The target is a DUF3606 domain-containing protein from Bordetella. Its binding site is a patch of helices and the adjoining loops.

Target sequence: MPEQVTLREPADRTRIDLEKPREFSYWCAALNVVPDQLRAAVAAVGPNADDVRRYLGLEELNDGHD

The starting design, an 85-residue minibinder: SPEAMRNIAIENAAGSIEVMVENPGGDFEKIIRELLEMHSKEIMRSAFELYLSRLKAAGDEKNFRRAEEAFRLFERIVEEREAAQ

Structure prediction before any mutation:
């Protein structure tokens, strides 16, 4: 089991900021992707989290986070 | 598999280390302590080693030196935490 991950959410959950290391780790875990996939998604559709989820095939209803 | 999950964790930690090193405006000590809340020291050490290996293979001397400095700081932070336990 990886070290307990009590993930503090980014201040702005609508945008993926690839320049903040803690948020980078958060988004990889939250979207279940590796770094290359995260970078490719943001390069393809920009940093909007909903657009990235859609690109990755991870469409979520508003209250479906886990 | 546990082995695959470990490799994914190492890759993710290495990605965060890369972001830290390649965005030099940040406070490395603060960032390393935050990453240690998310990743074990064993995962972090492996991630540093992976990133350094990639930088060496790429011939990226500037980021290699920055990453070496960050790795020494990481080791010092780990040593301090273990001495305090």
């Amino acid at each position: 089991m990886p070290e307990q991950v009590t993930l503090r959410e980014p201040a702005d959950r609508t945008r993926i900021d690839l320049e903040k290391p803690r948020e980078f780790s958060y988004w990889c875990a939250a979207l279940n992707v590796v770094p290359d996939q995260l970078r490719a998604a943001v390069a393809a559709v920009g940093p909007n989290a909903d657009d990235v989820r859609r690109y990755l095939g991870l469409e979520e209803l508003n209250d479906g986070h886990d | 598999s546990p082995e695959a999950m470990r490799n994914i964790a190492i890759e993710n930690a290495a990605g965060s280390i890369e972001v830290m090193v390649e965005n030099p405006g940040g406070d490395f000590e603060k960032i390393i302590r935050e990453l240690l809340e998310m990743h074990s020291k064993e995962i972090m050490r492996s991630a540093f080693e992976l990133y350094l290996s990639r930088l060496k293979a790429a011939g990226d001397e500037k980021n290699f030196r920055r990453a070496e400095e960050a790795f020494r700081l990481f080791e010092r932070i780990v040593e301090e935490r273990e001495a305090a336990q």

The structures and binding outcomes here are all computed estimates, not measurements.

What does G15Q/E18Q do, given that binder Gly15 lies close to target Phe24, Pro35 and Arg39, and binder Glu18 forms a salt bridge with that arginine? Predicted affinity is lower, and the variant cannot be placed reliably. Glutamine may crowd position 15, and it lacks the charge for a salt bridge at 18.

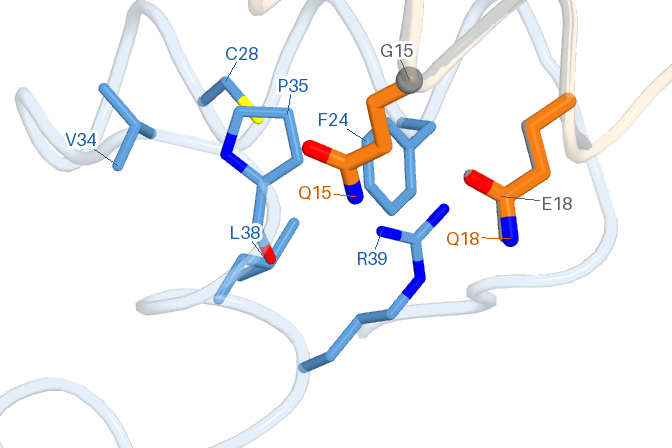
G15Q/E18Q overlaid on the earlier pose, with old side chains gray, new ones orange, and target residues, including Phe24, Pro35 and Arg39, blue. In every panel, a dashed line is a polar contact in that particular model; a bond that most other predictions lack is treated as absent in the text.

Binder Ile8 rests on target Val34, while binder Glu37 grazes target Gln4. How does I8K/E37R fare? It is expected to be a weaker binder, with no dependable pose. Charged lysine is probably a poor partner for a hydrophobic valine.

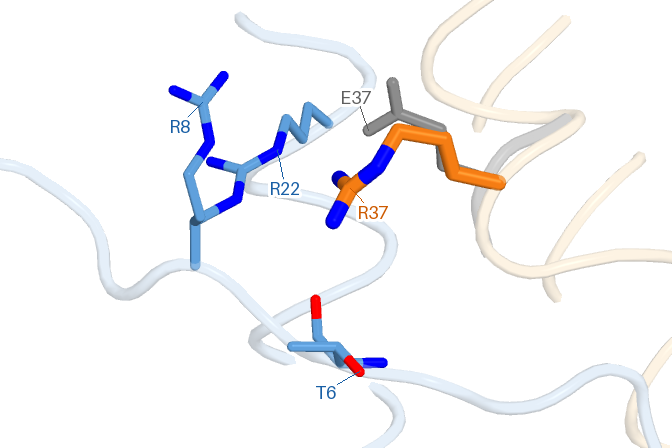
E37R overlaid on the earlier pose, near target Thr6, Arg8 and Arg22.

What about M20F/N23R, where binder Met20 lies against target Pro21 and binder Asn23 brushes target Glu19? Predicted affinity is lower and the binding mode is uncertain. A rigid phenyl ring may fit the proline less well than flexible methionine, though the arginine could also be responsible.

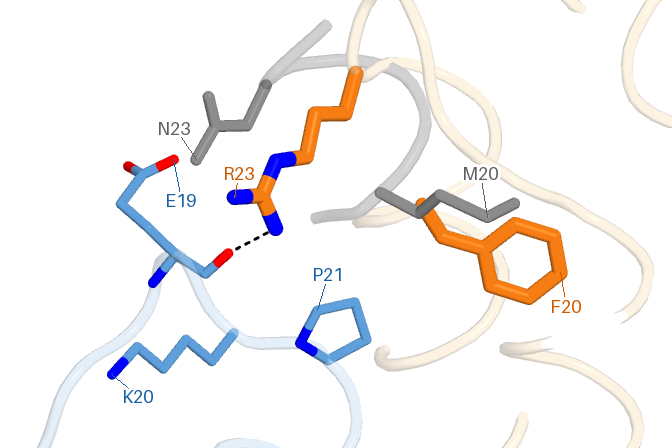
M20F/N23R beside target Glu19, Lys20 and Pro21.

Binder Glu11 just reaches target Pro35, and binder Leu36 has no lasting target contact. Does E11M/L36T change anything? Predicted affinity is about the same, so the starting design remains the running best. Binder Met11 now meets target Val34 and binder Leu35 meets target Pro21, without evident net benefit.

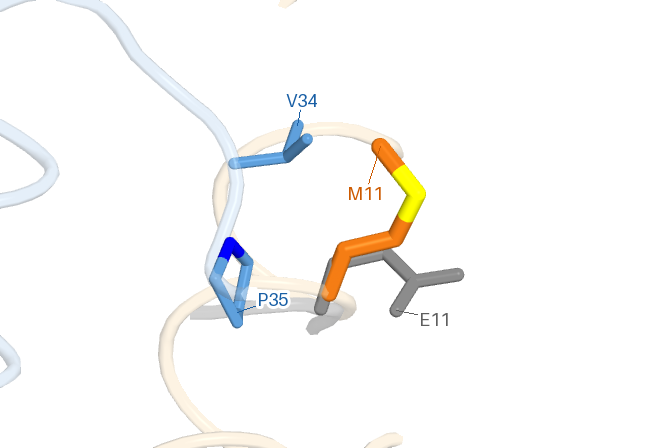
E11M beside target Val34 and Pro35.

Binder Ser16 sits on target Pro21, hydrogen bonding to its backbone and to the backbone and side chain of target Ser25. What follows from S16Q/E18Y, which also replaces the partner of target Arg39? The variant is expected to bind more weakly and finds no clear placement. Glutamine is probably too long to reproduce serine's close bonds, and tyrosine offers no negative charge.

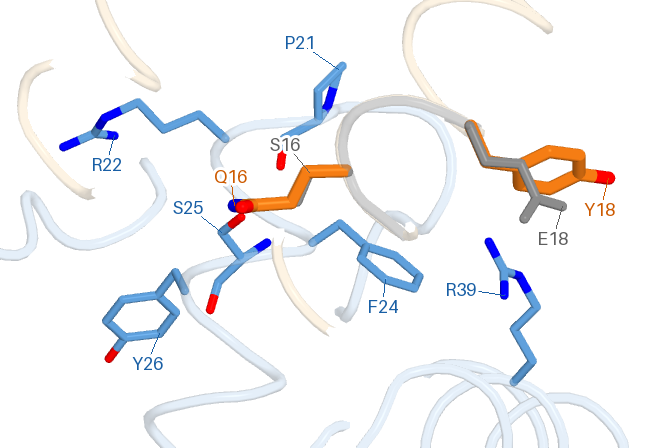
S16Q/E18Y overlaid on the earlier pose, near target Pro21, Ser25 and Arg39.

Binder Ile31 touches target Pro21, and binder His39 hydrogen bonds to target Ser25. How does I31T/H39Y compare? Predicted affinity is higher, making this the running best. Thr31 keeps the proline contact, while Tyr39 both bonds to the serine and presses against it. That added packing may help, but the two mutations' effects cannot be separated.

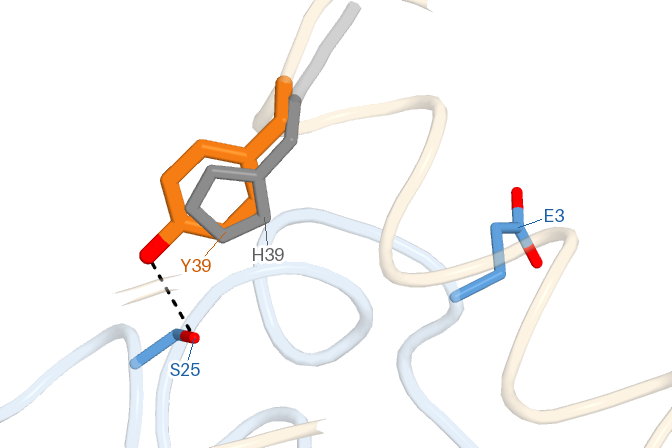
H39Y beside target Glu3 and Ser25.

What happens when T31D alone replaces the threonine on the binder's second helix that touches target Pro21? Predicted affinity is much higher, and the mutation is carried forward. Asp31 still touches the proline, binder Leu35 joins it there, and binder Glu11 settles against target Pro35. A negative charge may suit the nearby target Lys20 and Arg22, although Asp31 shows no salt bridge to either.

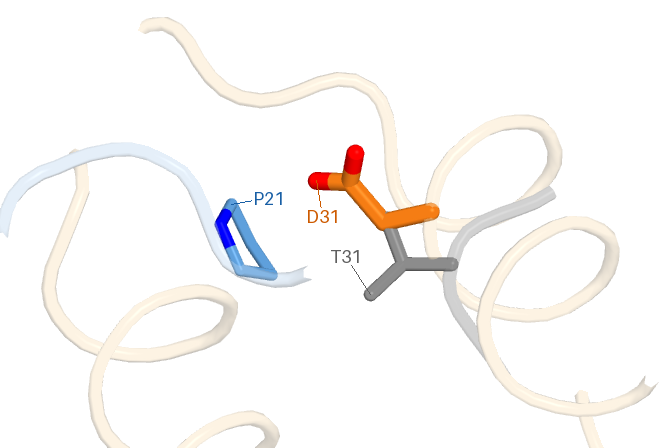
T31D beside target Pro21.

Binder Val19 nestles among target Glu19, Lys20, Pro21 and Phe24, whereas binder Glu68 has no regular target partner. What is the effect of V19T/E68M? A much weaker binder is expected, and its position on the target is unresolved. Threonine resembles valine in shape but trades a methyl for a hydroxyl, which is probably costly to bury here.

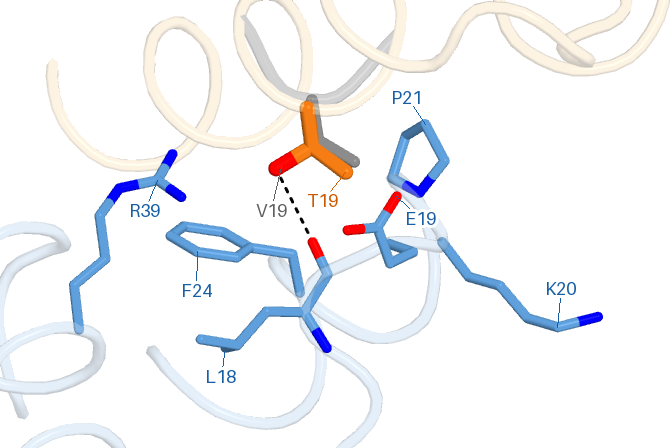
V19T among target Glu19, Lys20, Pro21 and Phe24.

In the running best, Glu11 lies on target Val34 and Pro35, and Glu22 makes no consistent target contact. Where does E11L/E22K lead? This variant is expected to be a stronger binder and becomes the running best. The contacts do not explain why: Leu11 only skims those two residues, and Lys22 finds no steady partner.

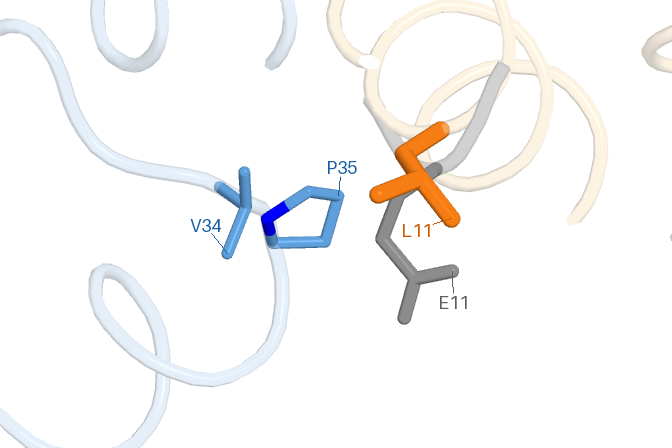
E11L beside target Val34 and Pro35.

Binder Glu37 now grazes target Val5, Thr6 and Arg8, and binder Ile43 leans on target Glu3. What comes of E37L/I43V? Predicted affinity is lower. Leu37 brushes only Val5, Val43 loses its hold on Glu3, and binder Glu34 stops packing against target Arg22. The shorter valine or the loss of an acid near Arg8 may loosen this edge.

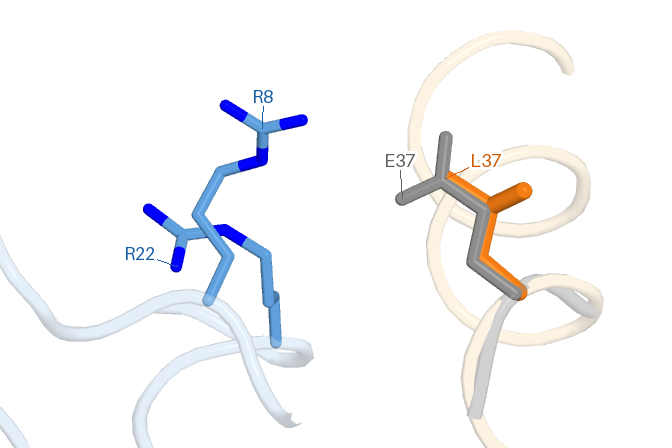
E37L near target Arg8 and Arg22.

Binder Met38 lies across target Arg22 and Ser25 and shares a backbone hydrogen bond with target Val5, while binder Tyr39 engages the same serine. How does M38R/Y39R do? Predicted affinity is much lower, with no trustworthy pose. Two positive charges near target Arg8 and Arg22 could be repelled, besides disrupting the packing.

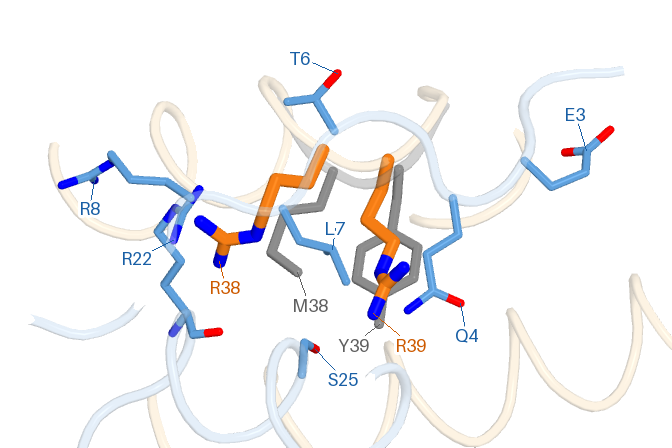
M38R/Y39R overlaid on the earlier pose, near target Arg8, Arg22 and Ser25.

What if binder Met38 stays, and E37F/Y39R replaces the glutamate near target Arg8 and the tyrosine on target Ser25? This is expected to be a far weaker binder, and no convincing complex emerges. Y39R, shared with the previous variant, is a likely cause, though phenylalanine may contribute.

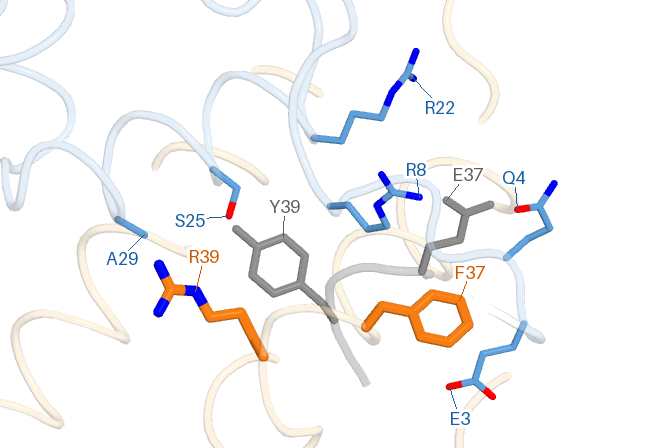
E37F/Y39R near target Arg8, Arg22 and Ser25.

How does E37Q/Y39E behave, replacing the same two binder residues but offering target Ser25 an acid? Predicted affinity is much lower, and the placement is again unclear. With both charges faring poorly at position 39, the missing ring looks like the common problem.

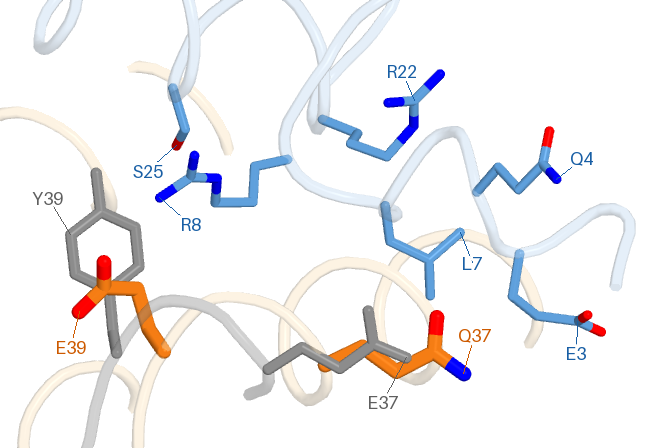
E37Q/Y39E near target Arg8, Arg22 and Ser25.

On the binder's first helix, Gly15 skims target Phe24, Pro35 and Arg39, and Ser16 bonds to target Pro21 and Ser25. What does G15E/S16K bring? Expected binding is far weaker, without a reliable pose. The helix probably lies too close to the target here to accommodate long side chains.

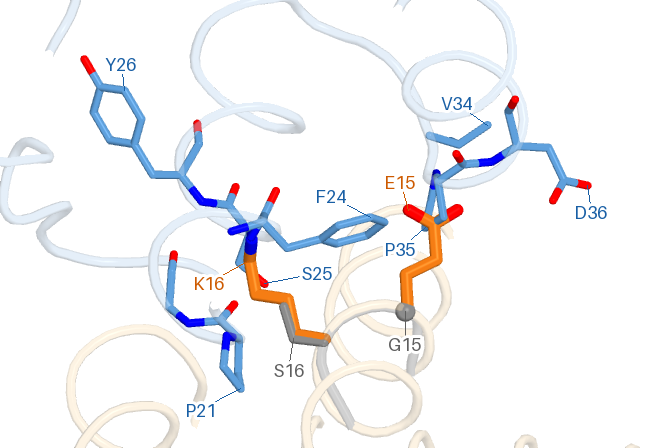
G15E/S16K overlaid on the earlier pose, near target Pro21, Phe24, Ser25 and Pro35.

Binder Leu11 lightly touches target Val34 and Pro35, and binder Glu18 pairs with target Arg39. What about L11E/E18D? Predicted affinity is lower, although Asp18 keeps the salt bridge and Glu11 grazes Pro35. Undoing E11L may be the cost, or the shorter acid may pair less comfortably.

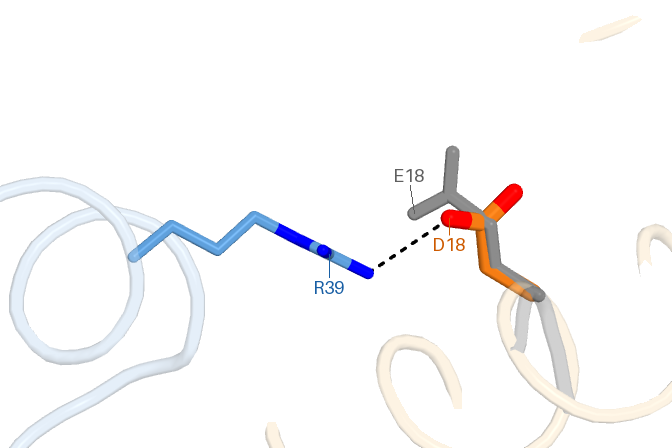
E18D beside target Arg39.

With binder Met20 on target Pro21 and binder Tyr39 on target Ser25, how does M20L/Y39Q turn out? It is expected to be a much weaker binder. Leu20 retains the proline contact and binder Met38 gains one with target Tyr26, but Gln39 scarcely reaches the serine. This again suggests that the tyrosine matters.

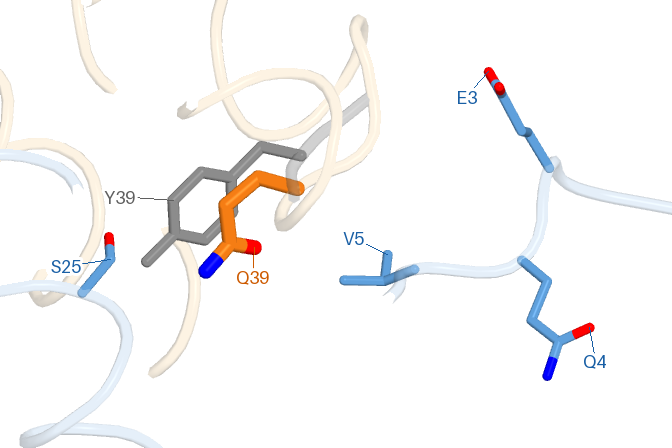
Y39Q near target Glu3, Gln4, Val5 and Ser25.

The best design overall carries E11L/E22K/I31D/H39Y, and its predicted affinity is much higher than that of the start.

Its sequence: SPEAMRNIAILNAAGSIEVMVKNPGGDFEKDIRELLEMYSKEIMRSAFELYLSRLKAAGDEKNFRRAEEAFRLFERIVEEREAAQ

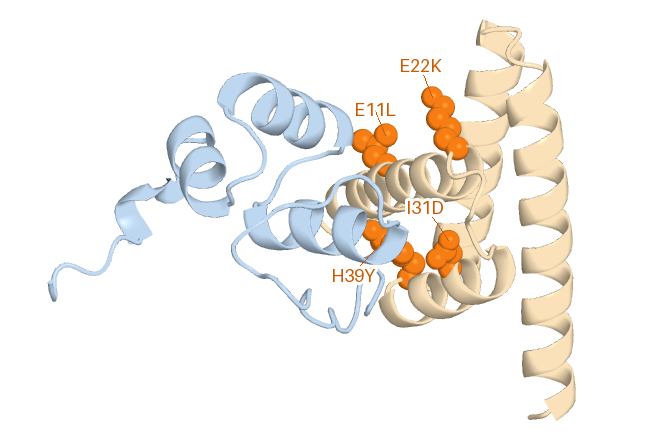
The final complex, with the target pale blue, the binder pale orange and side chains that differ from the start as orange spheres.

The predictions favor a binder built around target Pro21 and Ser25. Binder Ser16 hydrogen bonds to both, hydrophobic Val19, Met20 and Leu35 surround the proline, and Asn12, Met38 and aromatic Tyr39 engage the serine. Aspartate is favored over threonine at binder position 31, the only gain traced to a single mutation.

Around that center, the modelled interface pairs the binder's acidic Glu18 and Glu34 with target Arg39 and Arg8, respectively, while binder Ser40 and Ile43 hold target Glu3. The predictions discourage long side chains at binder positions 15 and 16, a polar residue at 19, loss of the acid at 18, and charged or flexible replacements for Tyr39, although each of these cautions rests on mutations made in pairs.